# Tuning the interface of a helical minibinder against CsgC

The starting design was a 65-residue minibinder with three helices, which sat with its second helix against the strands of curli assembly protein CsgC from Hymenobacter psychrotolerans. Nothing here was measured experimentally; all structures and effects on binding were computational predictions.

Target sequence: MALKLFLGLIMASLFQGVPKAQLPCQASIIFQQPEAGQLSVQAQCQNNTAAEFRIRYDMVQEKQGPSGSTSNRQSGWATVGAGQRKILSSIRLSMQPADAYSVQLRIFDQQGQLVAQDSLVRPAR

Starting binder: SELIRRLREVVEADDPDGELEAFFLYAQLLRRSGRPEEAARAPESWEEIKRAAAELLAELEAEAQ

Backbone model:
Amino acid sequence: MALKLFLGLIMASLFQGVPKAQLPCQASIIFQQPEAGQLSVQAQCQNNTAAEFRIRYDMVQEKQGPSGSTSNRQSGWATVGAGQRKILSSIRLSMQPADAYSVQLRIFDQQGQLVAQDSLVRPAR
Amino acid sequence: SELIRRLREVVEADDPDGELEAFFLYAQLLRRSGRPEEAARAPESWEEIKRAAAELLAELEAEAQ
Repeated sequence: MALKLFLGLIMASLFQGVPKAQLPCQASIIFQQPEAGQLSVQAQCQNNTAAEFRIRYDMVQEKQGPSGSTSNRQSGWATVGAGQRKILSSIRLSMQPADAYSVQLRIFDQQGQLVAQDSLVRPAR
Repeated sequence: SELIRRLREVVEADDPDGELEAFFLYAQLLRRSGRPEEAARAPESWEEIKRAAAELLAELEAEAQ
């Protein structure tokens, strides 16, 4: 017990010594319905720090229901300025109330570490 | 608070075509409130999601008092 806690503290101290190449950010998925039967899904990143940050994002969506099944993946690189809220991607899809839907947004720093995520699930009816 | 404002607008518009938007805002607001499991089942109708959303909004407004 005590040895495991002690080793945990040492590992935490070693990570604290690593250069701070990444900065805290917040991932958000924004939903809008521009018209009946359509869903607009937007990925956003908010940089909550005083430094510019380069990120890689990945957004995966799945829809399944009476009108059929679809899936989409959107990914890319973006530079987000200090304090900036940046739109990473936007997609519009057909959707009916009976459709099941899921979406996950992940944001990674340049070292490949996951630094933010957001997700949502609408279960099948 | 932006999610609250938008959800209230969708509910107050009282348009059944807003069912999907209401659900996504409602579910997202629940996640931010630490209650994601309350959206584990899709509502069966506009009236169901409208009622659930109105109840959530009333709870959150009371907590802000």

At the center, binder F24 nestled among target F31, L39, M95, Y101, L120 and R122, with binder L20 nearby against the target's M95–P97 loop. On one side, binder R6, D17, E21 and Q28 hydrogen-bonded along the target's I29–Q33 stretch. On the other, binder E19 formed salt bridges with target R122 and R125, while helix 3 and the following loop met the target's C-terminal tail.

## The target's tail and the entry to helix 2

Step 1 tried E44K, in a binder loop where the glutamate only brushed target R125. The variant ranked lower, and the starting design remained the current lead. The lysine was just as marginal a contact, but packing was lost between binder F24 and target M95, binder Q28 and target F31, and binder A42 and target R122. Positive charge near the arginine-rich tail may have shifted this particular pose, though the local contacts did not explain those losses.

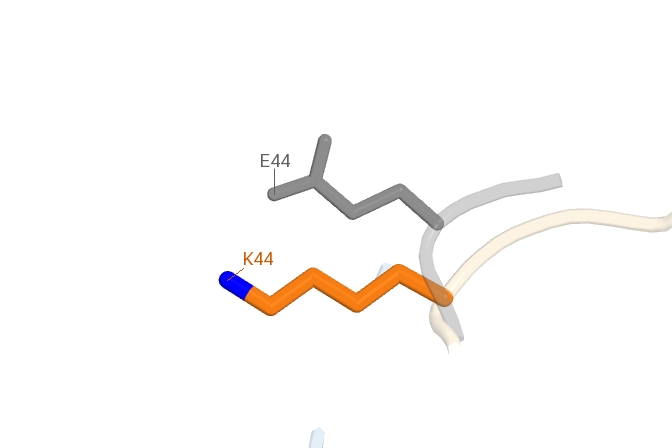
E44K with the old binder laid onto the new pose, the old side chain gray and the new one orange; target residues, blue in close-ups, are too distant to appear. Here and below, any dashes link polar atoms that lie close in one sampled model; the text goes by what most predictions agree on, which may be fewer bonds.

Step 2 combined E19N, L20I and E21K. These positions had supplied the salt bridges to target R122 and R125, the packing against target M95–P97, and hydrogen bonds to target Q33. The set was predicted to be severely damaging and was discarded. No reliable docking emerged. Removing two negative charges and adding a positive one plausibly disrupted the polar anchoring, but no single replacement could be blamed.

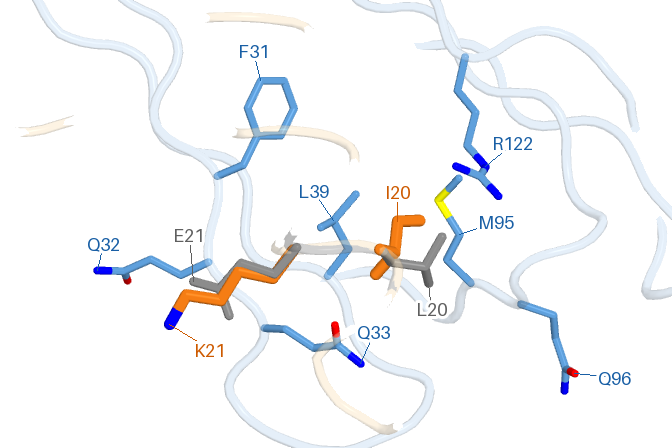
L20I and E21K laid onto the earlier pose, near target Q32, Q33 and M95.

Step 3 introduced G18Y, F23Y and R41E. Binder G18 had grazed target Q33, F23 had rested on target R122, and R41 had hardly reached target P123. This was a better predicted binder and became the current lead. Y18 now lay against target Q33 and E35, Y23 stayed on target R122, and E41 remained peripheral, while binder L20 lost its contact with target R122. A ring covering surface that glycine could not reach was the likeliest benefit, although it was not tested alone.

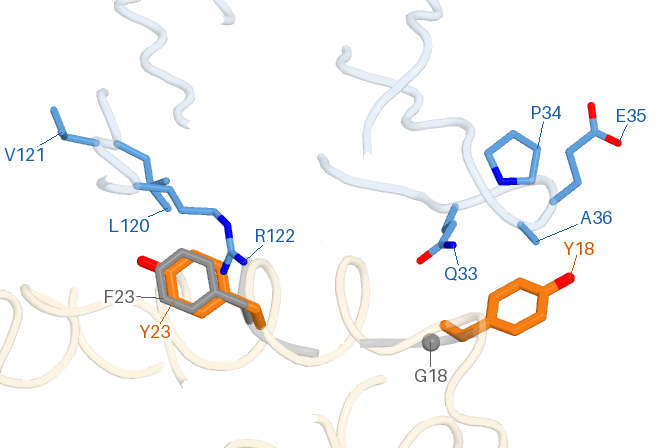
G18Y and F23Y with target Q33, E35 and R122.

Step 4 applied E44K to the new lead, where E44 still only skimmed target R125. It was predicted to be tolerated, with no real gain, and was not kept. The lysine found no lasting partner, and binder A42 came off target R122. The effect of this charge reversal apparently depended on the surrounding sequence.

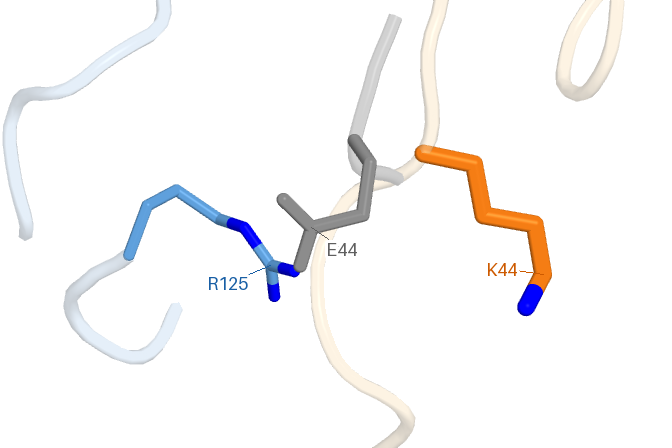
E44K beside target R125.

## Helix 3 and the strand-facing side of helix 2

Step 5 tested E37L at a helix 3 position with no consistent target contact. The ranking was essentially unchanged, so the lead stayed. The leucine did not engage the target either. Elsewhere, binder E19 and L20 picked up target R122, and binder Y23 hydrogen-bonded to the target V121 backbone, while binder F24, A42 and P43 lost contacts with target L120, R122 and R125, respectively. Gains and losses may have canceled.

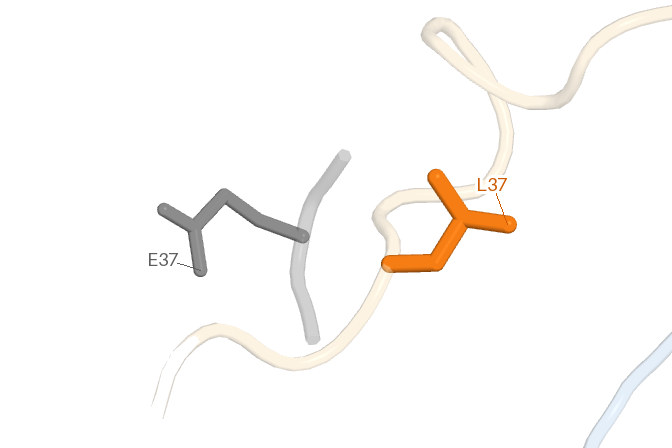
E37L, with no target residue near enough to draw.

Step 6 made E21Q, A27Y and R31Q. Binder E21 had held target Q32 and Q33, A27 had lightly touched target L120, and R31 had paired with target D118 and bonded to the target S119 backbone. The trio was predicted to be tolerated, without advantage, and was not adopted. Q21 preserved the glutamate's contacts and added a hydrogen bond to the target F31 backbone, while Y27 reached target R122 and P123. Binder Q31 kept the backbone bond but lost the salt bridge. That loss, with others at binder Y18, A42 and P43, may have offset the additions.

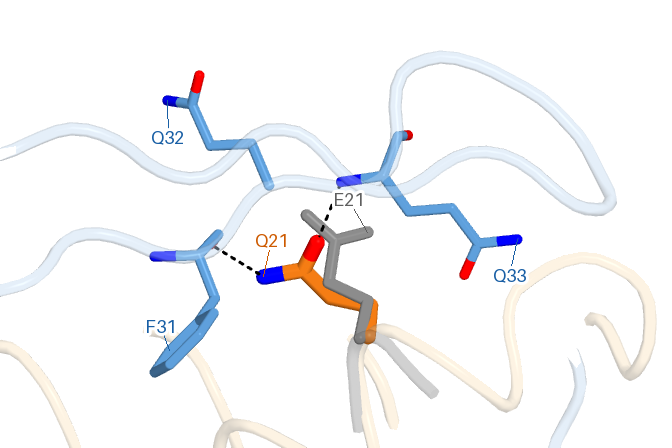
E21Q alongside target F31, Q32 and Q33.

Step 7 brought together I4K, Y18R and P43L. Binder I4 had no regular target partner, Y18 covered target Q33 and E35, and the P43 backbone bonded to target R125. The result ranked far lower and was dropped. R18 and L43 made only glancing contact, and binder Q28 lost its bond to target I29, although the binder E44 backbone picked up target R125. Losing the tyrosine's packing was a plausible cause, and lysine at position 4 might also have disturbed the helical bundle.

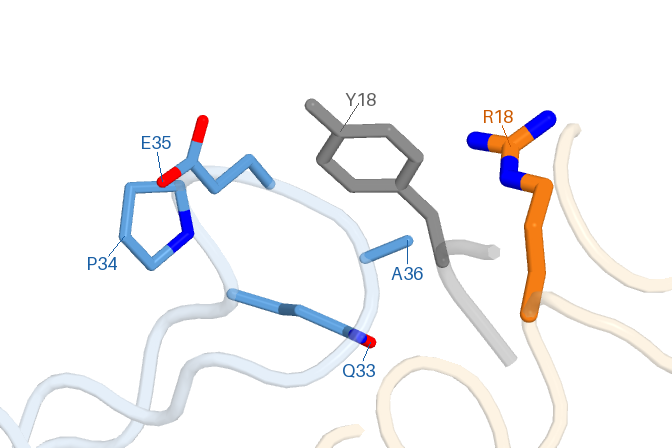
Y18R next to the target loop from Q33 to A36.

Step 8 carried Y18D, L20I, Q28R and E44D. Binder Y18 and L20 had leaned on the target's Q33 and M95 loops, Q28 had engaged target I29 and F31, and E44 had skirted target R125. The combination was computed to be strongly unfavorable, leaving the lead in place. Its pose was too uncertain to interpret. On chemical grounds, aspartate could have repelled target E35, and arginine may have been too long to reproduce the glutamine's hydrogen bond.

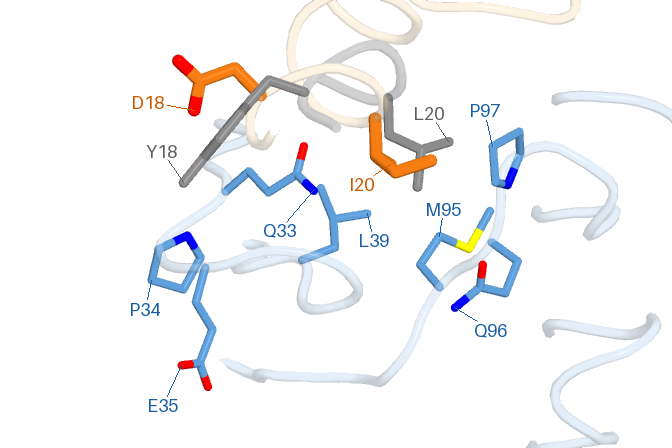
L20I and Y18D with target Q33, E35, M95 and P97.

Step 9 consisted of D17P, A42P and E44F. Binder D17 had bonded through its backbone to target Q33 and touched target A36, A42 had sat against target R122, and E44 lay at the fringe of target R125. A much poorer predicted binder resulted and was set aside. It could not be placed with confidence. Proline restricts the backbone and lacks an amide hydrogen, so it may have distorted the loop, helix 3 or both.

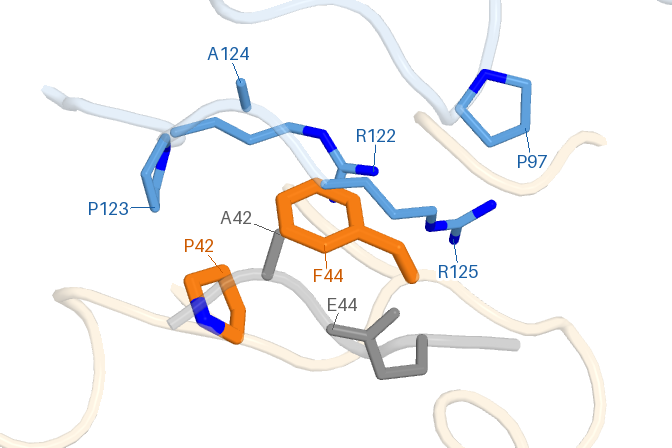
A42P and E44F laid onto the earlier pose, near target R122, P123 and R125.

## The central hydrophobic patch and its rim

Step 10 tried L20I, E21Q and Y23F, where the old residues had contacted target M95–P97, Q32–Q33 and R122, respectively. The variant ranked lower and was not retained. All three new residues kept the same partners, and only the packing of binder A42 on target R122 disappeared, so the contacts explained little. Since E21Q had appeared in a tolerated set, isoleucine's different branching or the missing tyrosine hydroxyl seemed likelier causes.

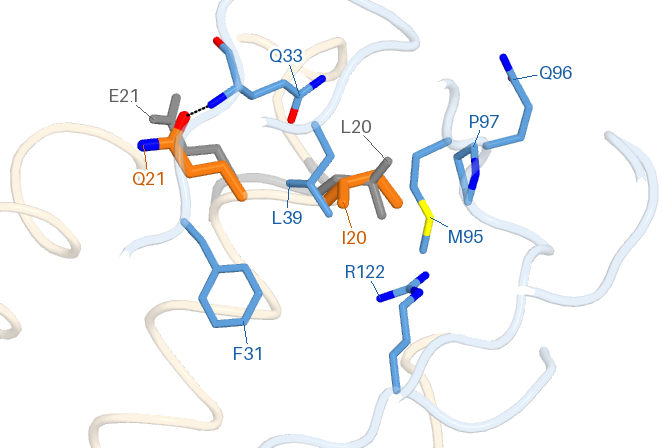
L20I and E21Q among target F31, Q33, M95 and P97.

Step 11 combined Y18T, L20T, F24Y and R31S. The first two positions had covered the target's Q33 and M95 loops, F24 had filled the central patch, and R31 had engaged target D118 and S119. These replacements were predicted to be highly damaging, and none was kept. T18 and S31 scarcely reached the target, T20 retained only target M95, and Y24 kept its partners except target R122. The smaller polar residues probably gave up too much packing, and burying a hydroxyl at position 24 may have added a cost.

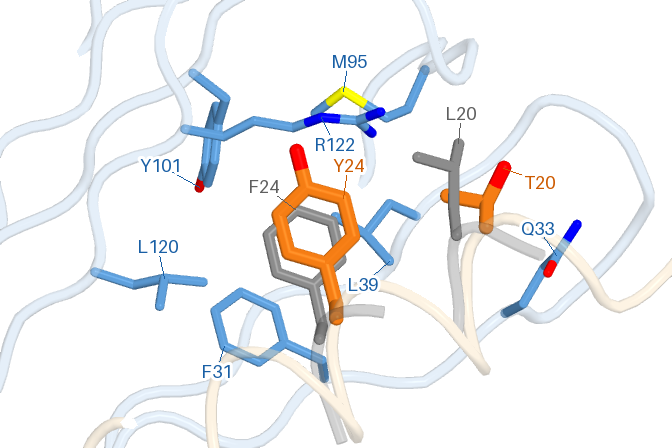
F24Y and L20T with target F31, L39, M95, Y101 and L120.

Step 12 introduced Y18D, E19F, Y23Q and S45E. Binder Y18 had lain on target Q33 and E35, E19 had met target P97 and R125, Y23 had covered target R122, and S45 had brushed target R125. The design ranked far lower than the current lead and was discarded. D18 made little contact, F19 and Q23 both settled on target P97, and E45 had no stable partner. Despite some new contacts elsewhere, losing both tyrosine surfaces and the polar links to target R125 likely dominated.

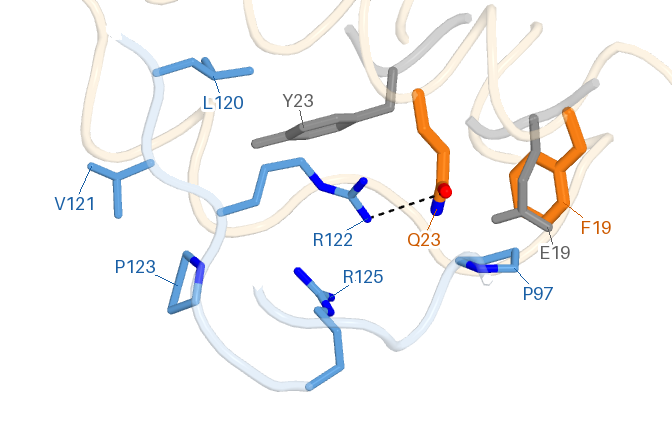
Y23Q and E19F near target P97, R122 and R125.

Step 13 was the single replacement Q28W. The glutamine had hydrogen-bonded to the target I29 backbone and rested against target F31. Tryptophan was computed to be unfavorable, so Q28 stayed. The ring lay on target I30 instead, and binder E21 lost its bond to the target Q33 backbone. This site appeared to suit an amide that could pair with exposed backbone better than a bulky aromatic group.

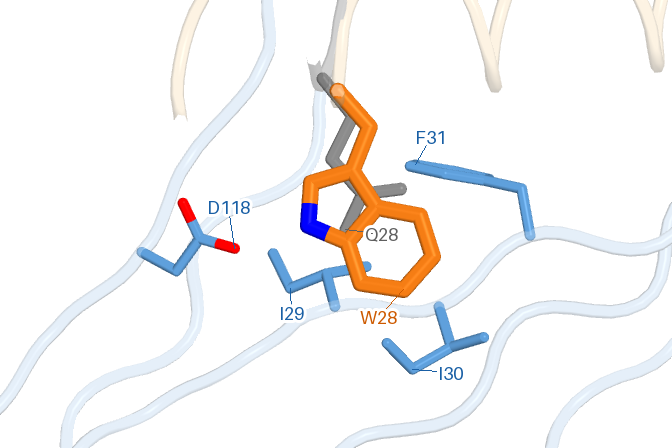
Q28W beside target I29, I30, F31 and D118.

## The target's C-terminal strand and the polar anchors

Step 14 grouped R31L, E37L, A39D and E44K. Binder R31 had held target D118 and S119, E37 and A39 had lacked persistent contacts, and E44 had just reached target R125. The set was predicted to be advantageous, and all four replacements entered the current lead.

L31 only grazed the target, but binder D39 now packed against target P123 and K44 against target R125. Binder E19 and L20 regained target R122, and Y23 bonded to the target V121 backbone, the same gains seen with E37L alone. Binder L20, A42 and P43 gave up contacts with target P97, R122 and R125, respectively. Because E37L and E44K had each been neutral on the same lead, the benefit presumably came from the other two replacements or from the combination.

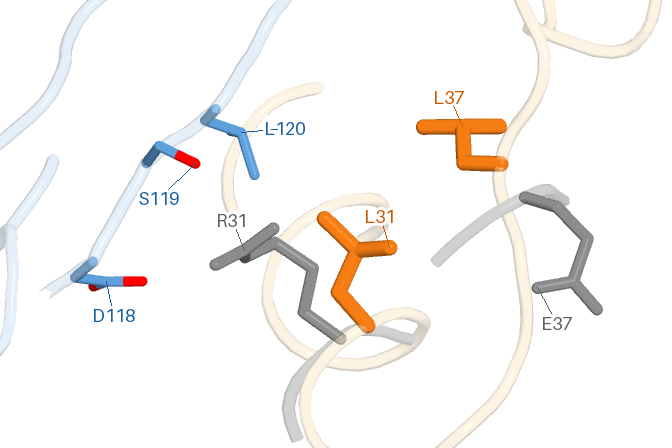
R31L and E37L with target D118, S119 and L120.

Step 15 made D17Y, E19S and Q28L. Binder D17 had contacted target Q33 and A36, E19 had met target P97 and R122, and Q28 had touched target F31 while bonding to target I29 and D118. The variant was a far poorer predicted binder and went no further. No dependable pose was found. Leucine's side chain cannot hydrogen-bond and serine cannot form a salt bridge, so the loss of several polar anchors was a reasonable explanation.

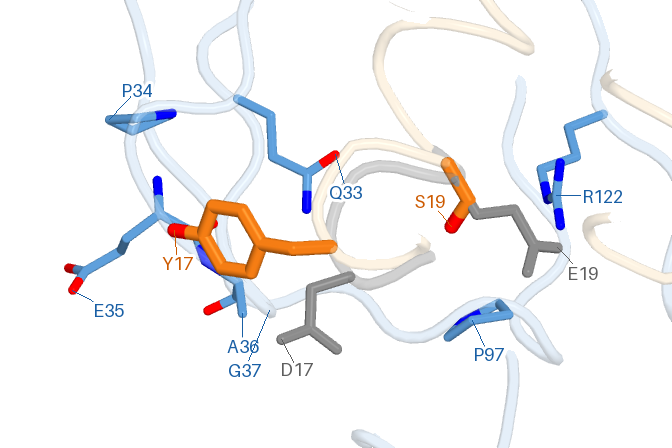
E19S and D17Y laid onto the earlier pose, near target Q33, A36, P97 and R122.

Step 16 tested D17L, Y18F, E19P and R32T. Binder D17 and Y18 had lined the target's Q33–A36 loop, while binder E19 and R32 had formed salt bridges with target R122 and D118. The changes were computed to be very unfavorable, and the lead was unchanged. The binding geometry was left unresolved. Removing both salt bridges while altering the entry to helix 2 could have been responsible, so little could be concluded about phenylalanine at position 18.

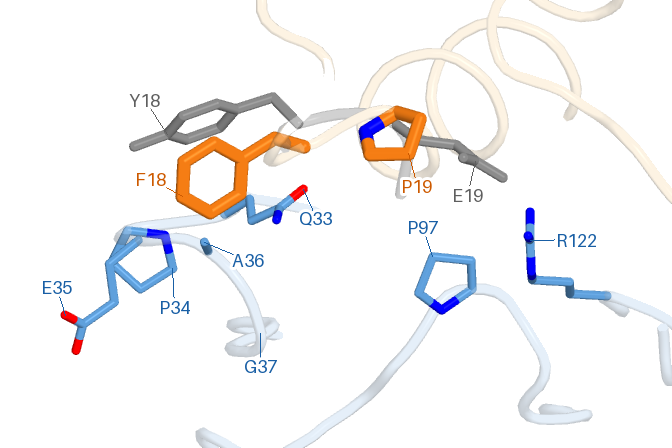
E19P and Y18F laid onto the earlier pose, with target Q33, E35, P97 and R122.

Step 17 involved R6V, E21N and L25F. Binder R6 and E21 had bonded to the backbone of target F31 and Q33, respectively, and L25 had sat at the edge of target F31. This set was predicted to be severely damaging and was rejected. With no trustworthy pose, the cause remained a guess: valine could not replace the arginine's hydrogen bond, asparagine may have been too short, and phenylalanine may have crowded the strand.

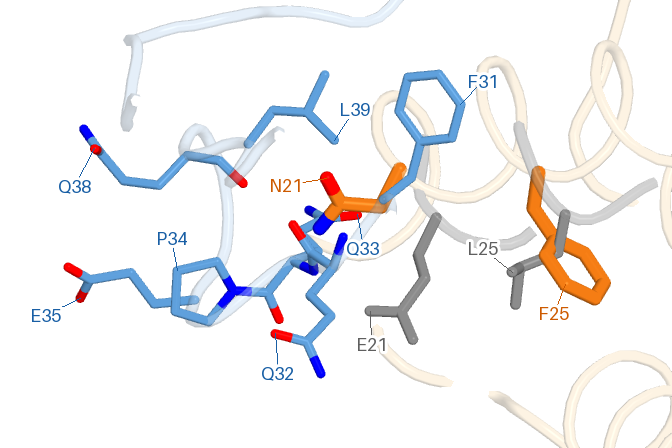
E21N and L25F laid onto the earlier pose, beside target F31, Q32 and Q33.

## The loops flanking the interface

Step 18 tried P43L alone, at a point when the proline no longer had a lasting target contact. It ranked higher and became the current lead. The L43 backbone hydrogen-bonded to target R125, binder E41 settled on target P123, and binder L20 reached target Q33. The links from binder E19, L20 and Y23 gained in step 14 were lost. A more flexible loop may have fitted the tail better. This also suggested that the other replacements drove the drop in step 7, though the background differed.

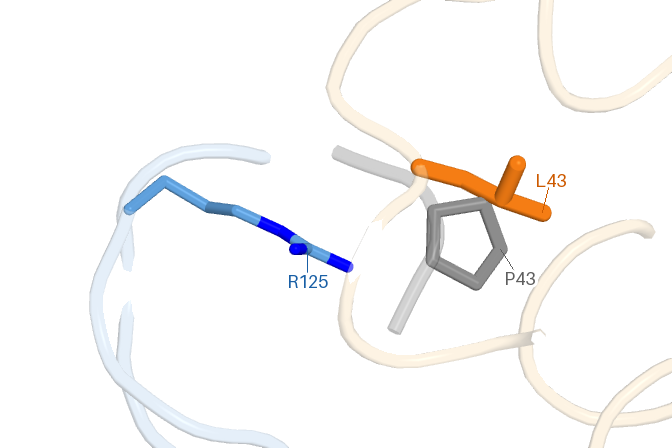
P43L next to target R125.

Step 19 combined I4R, Y18Q and L37E. Binder I4 had no steady partner on the target, Y18 lay across target Q33 and E35, and L37 lightly touched target L120 and V121. The variant ranked much lower and was not kept. R4 and E37 left their positions' contacts unchanged, whereas Q18 merely brushed target Q33. Lost ring packing again fitted the result, but as in step 7, a charge at position 4 could have contributed.

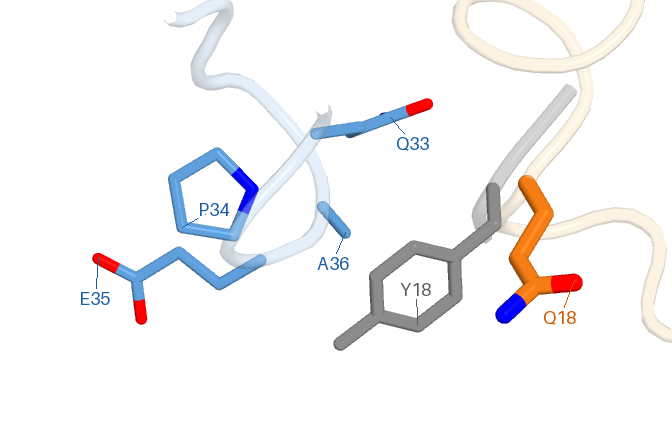
Y18Q with target Q33, P34, E35 and A36.

## The whole interface

The best design came from step 18 and ranked far higher than the start, with a confidently predicted interface. It carried G18Y, F23Y, R31L, E37L, A39D, R41E, P43L and E44K.

Final binder: SELIRRLREVVEADDPDYELEAYFLYAQLLLRSGRPLEDAEALKSWEEIKRAAAELLAELEAEAQ

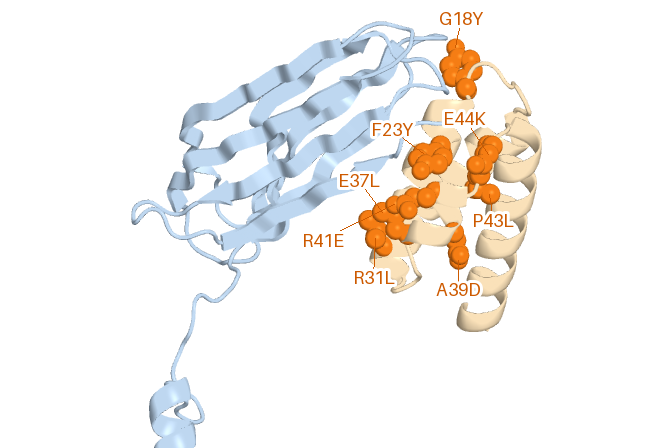
The final complex, with the target pale blue, the binder pale orange, and side chains that differ from the start as orange spheres.

The predictions favored a hydrophobic center, with binder F24 in the patch around target F31, L39 and Y101, and binder L20 against target M95. They also favored flanking tyrosines, Y18 on target Q33 and E35 and Y23 on target R122. Every variant that replaced one of these four binder residues in the lead's final form ranked lower, although always alongside other changes.

Along the target's I29–Q33 stretch, the preferred designs kept hydrogen bonds from binder R6, E21, Q28 and the D17 backbone, with glutamine a possible alternative at position 21. The periphery was more forgiving: binder R31 could be given up, with binder R32 pairing with target D118 in the best design, and leucine was favored over proline at position 43 in that background.

The clearest single thing to avoid was tryptophan in place of binder Q28. With less certainty, the predictions also argued against small polar or charged residues at position 18, beta-branched residues at 20, new prolines at the interface, and removing several polar anchors at once.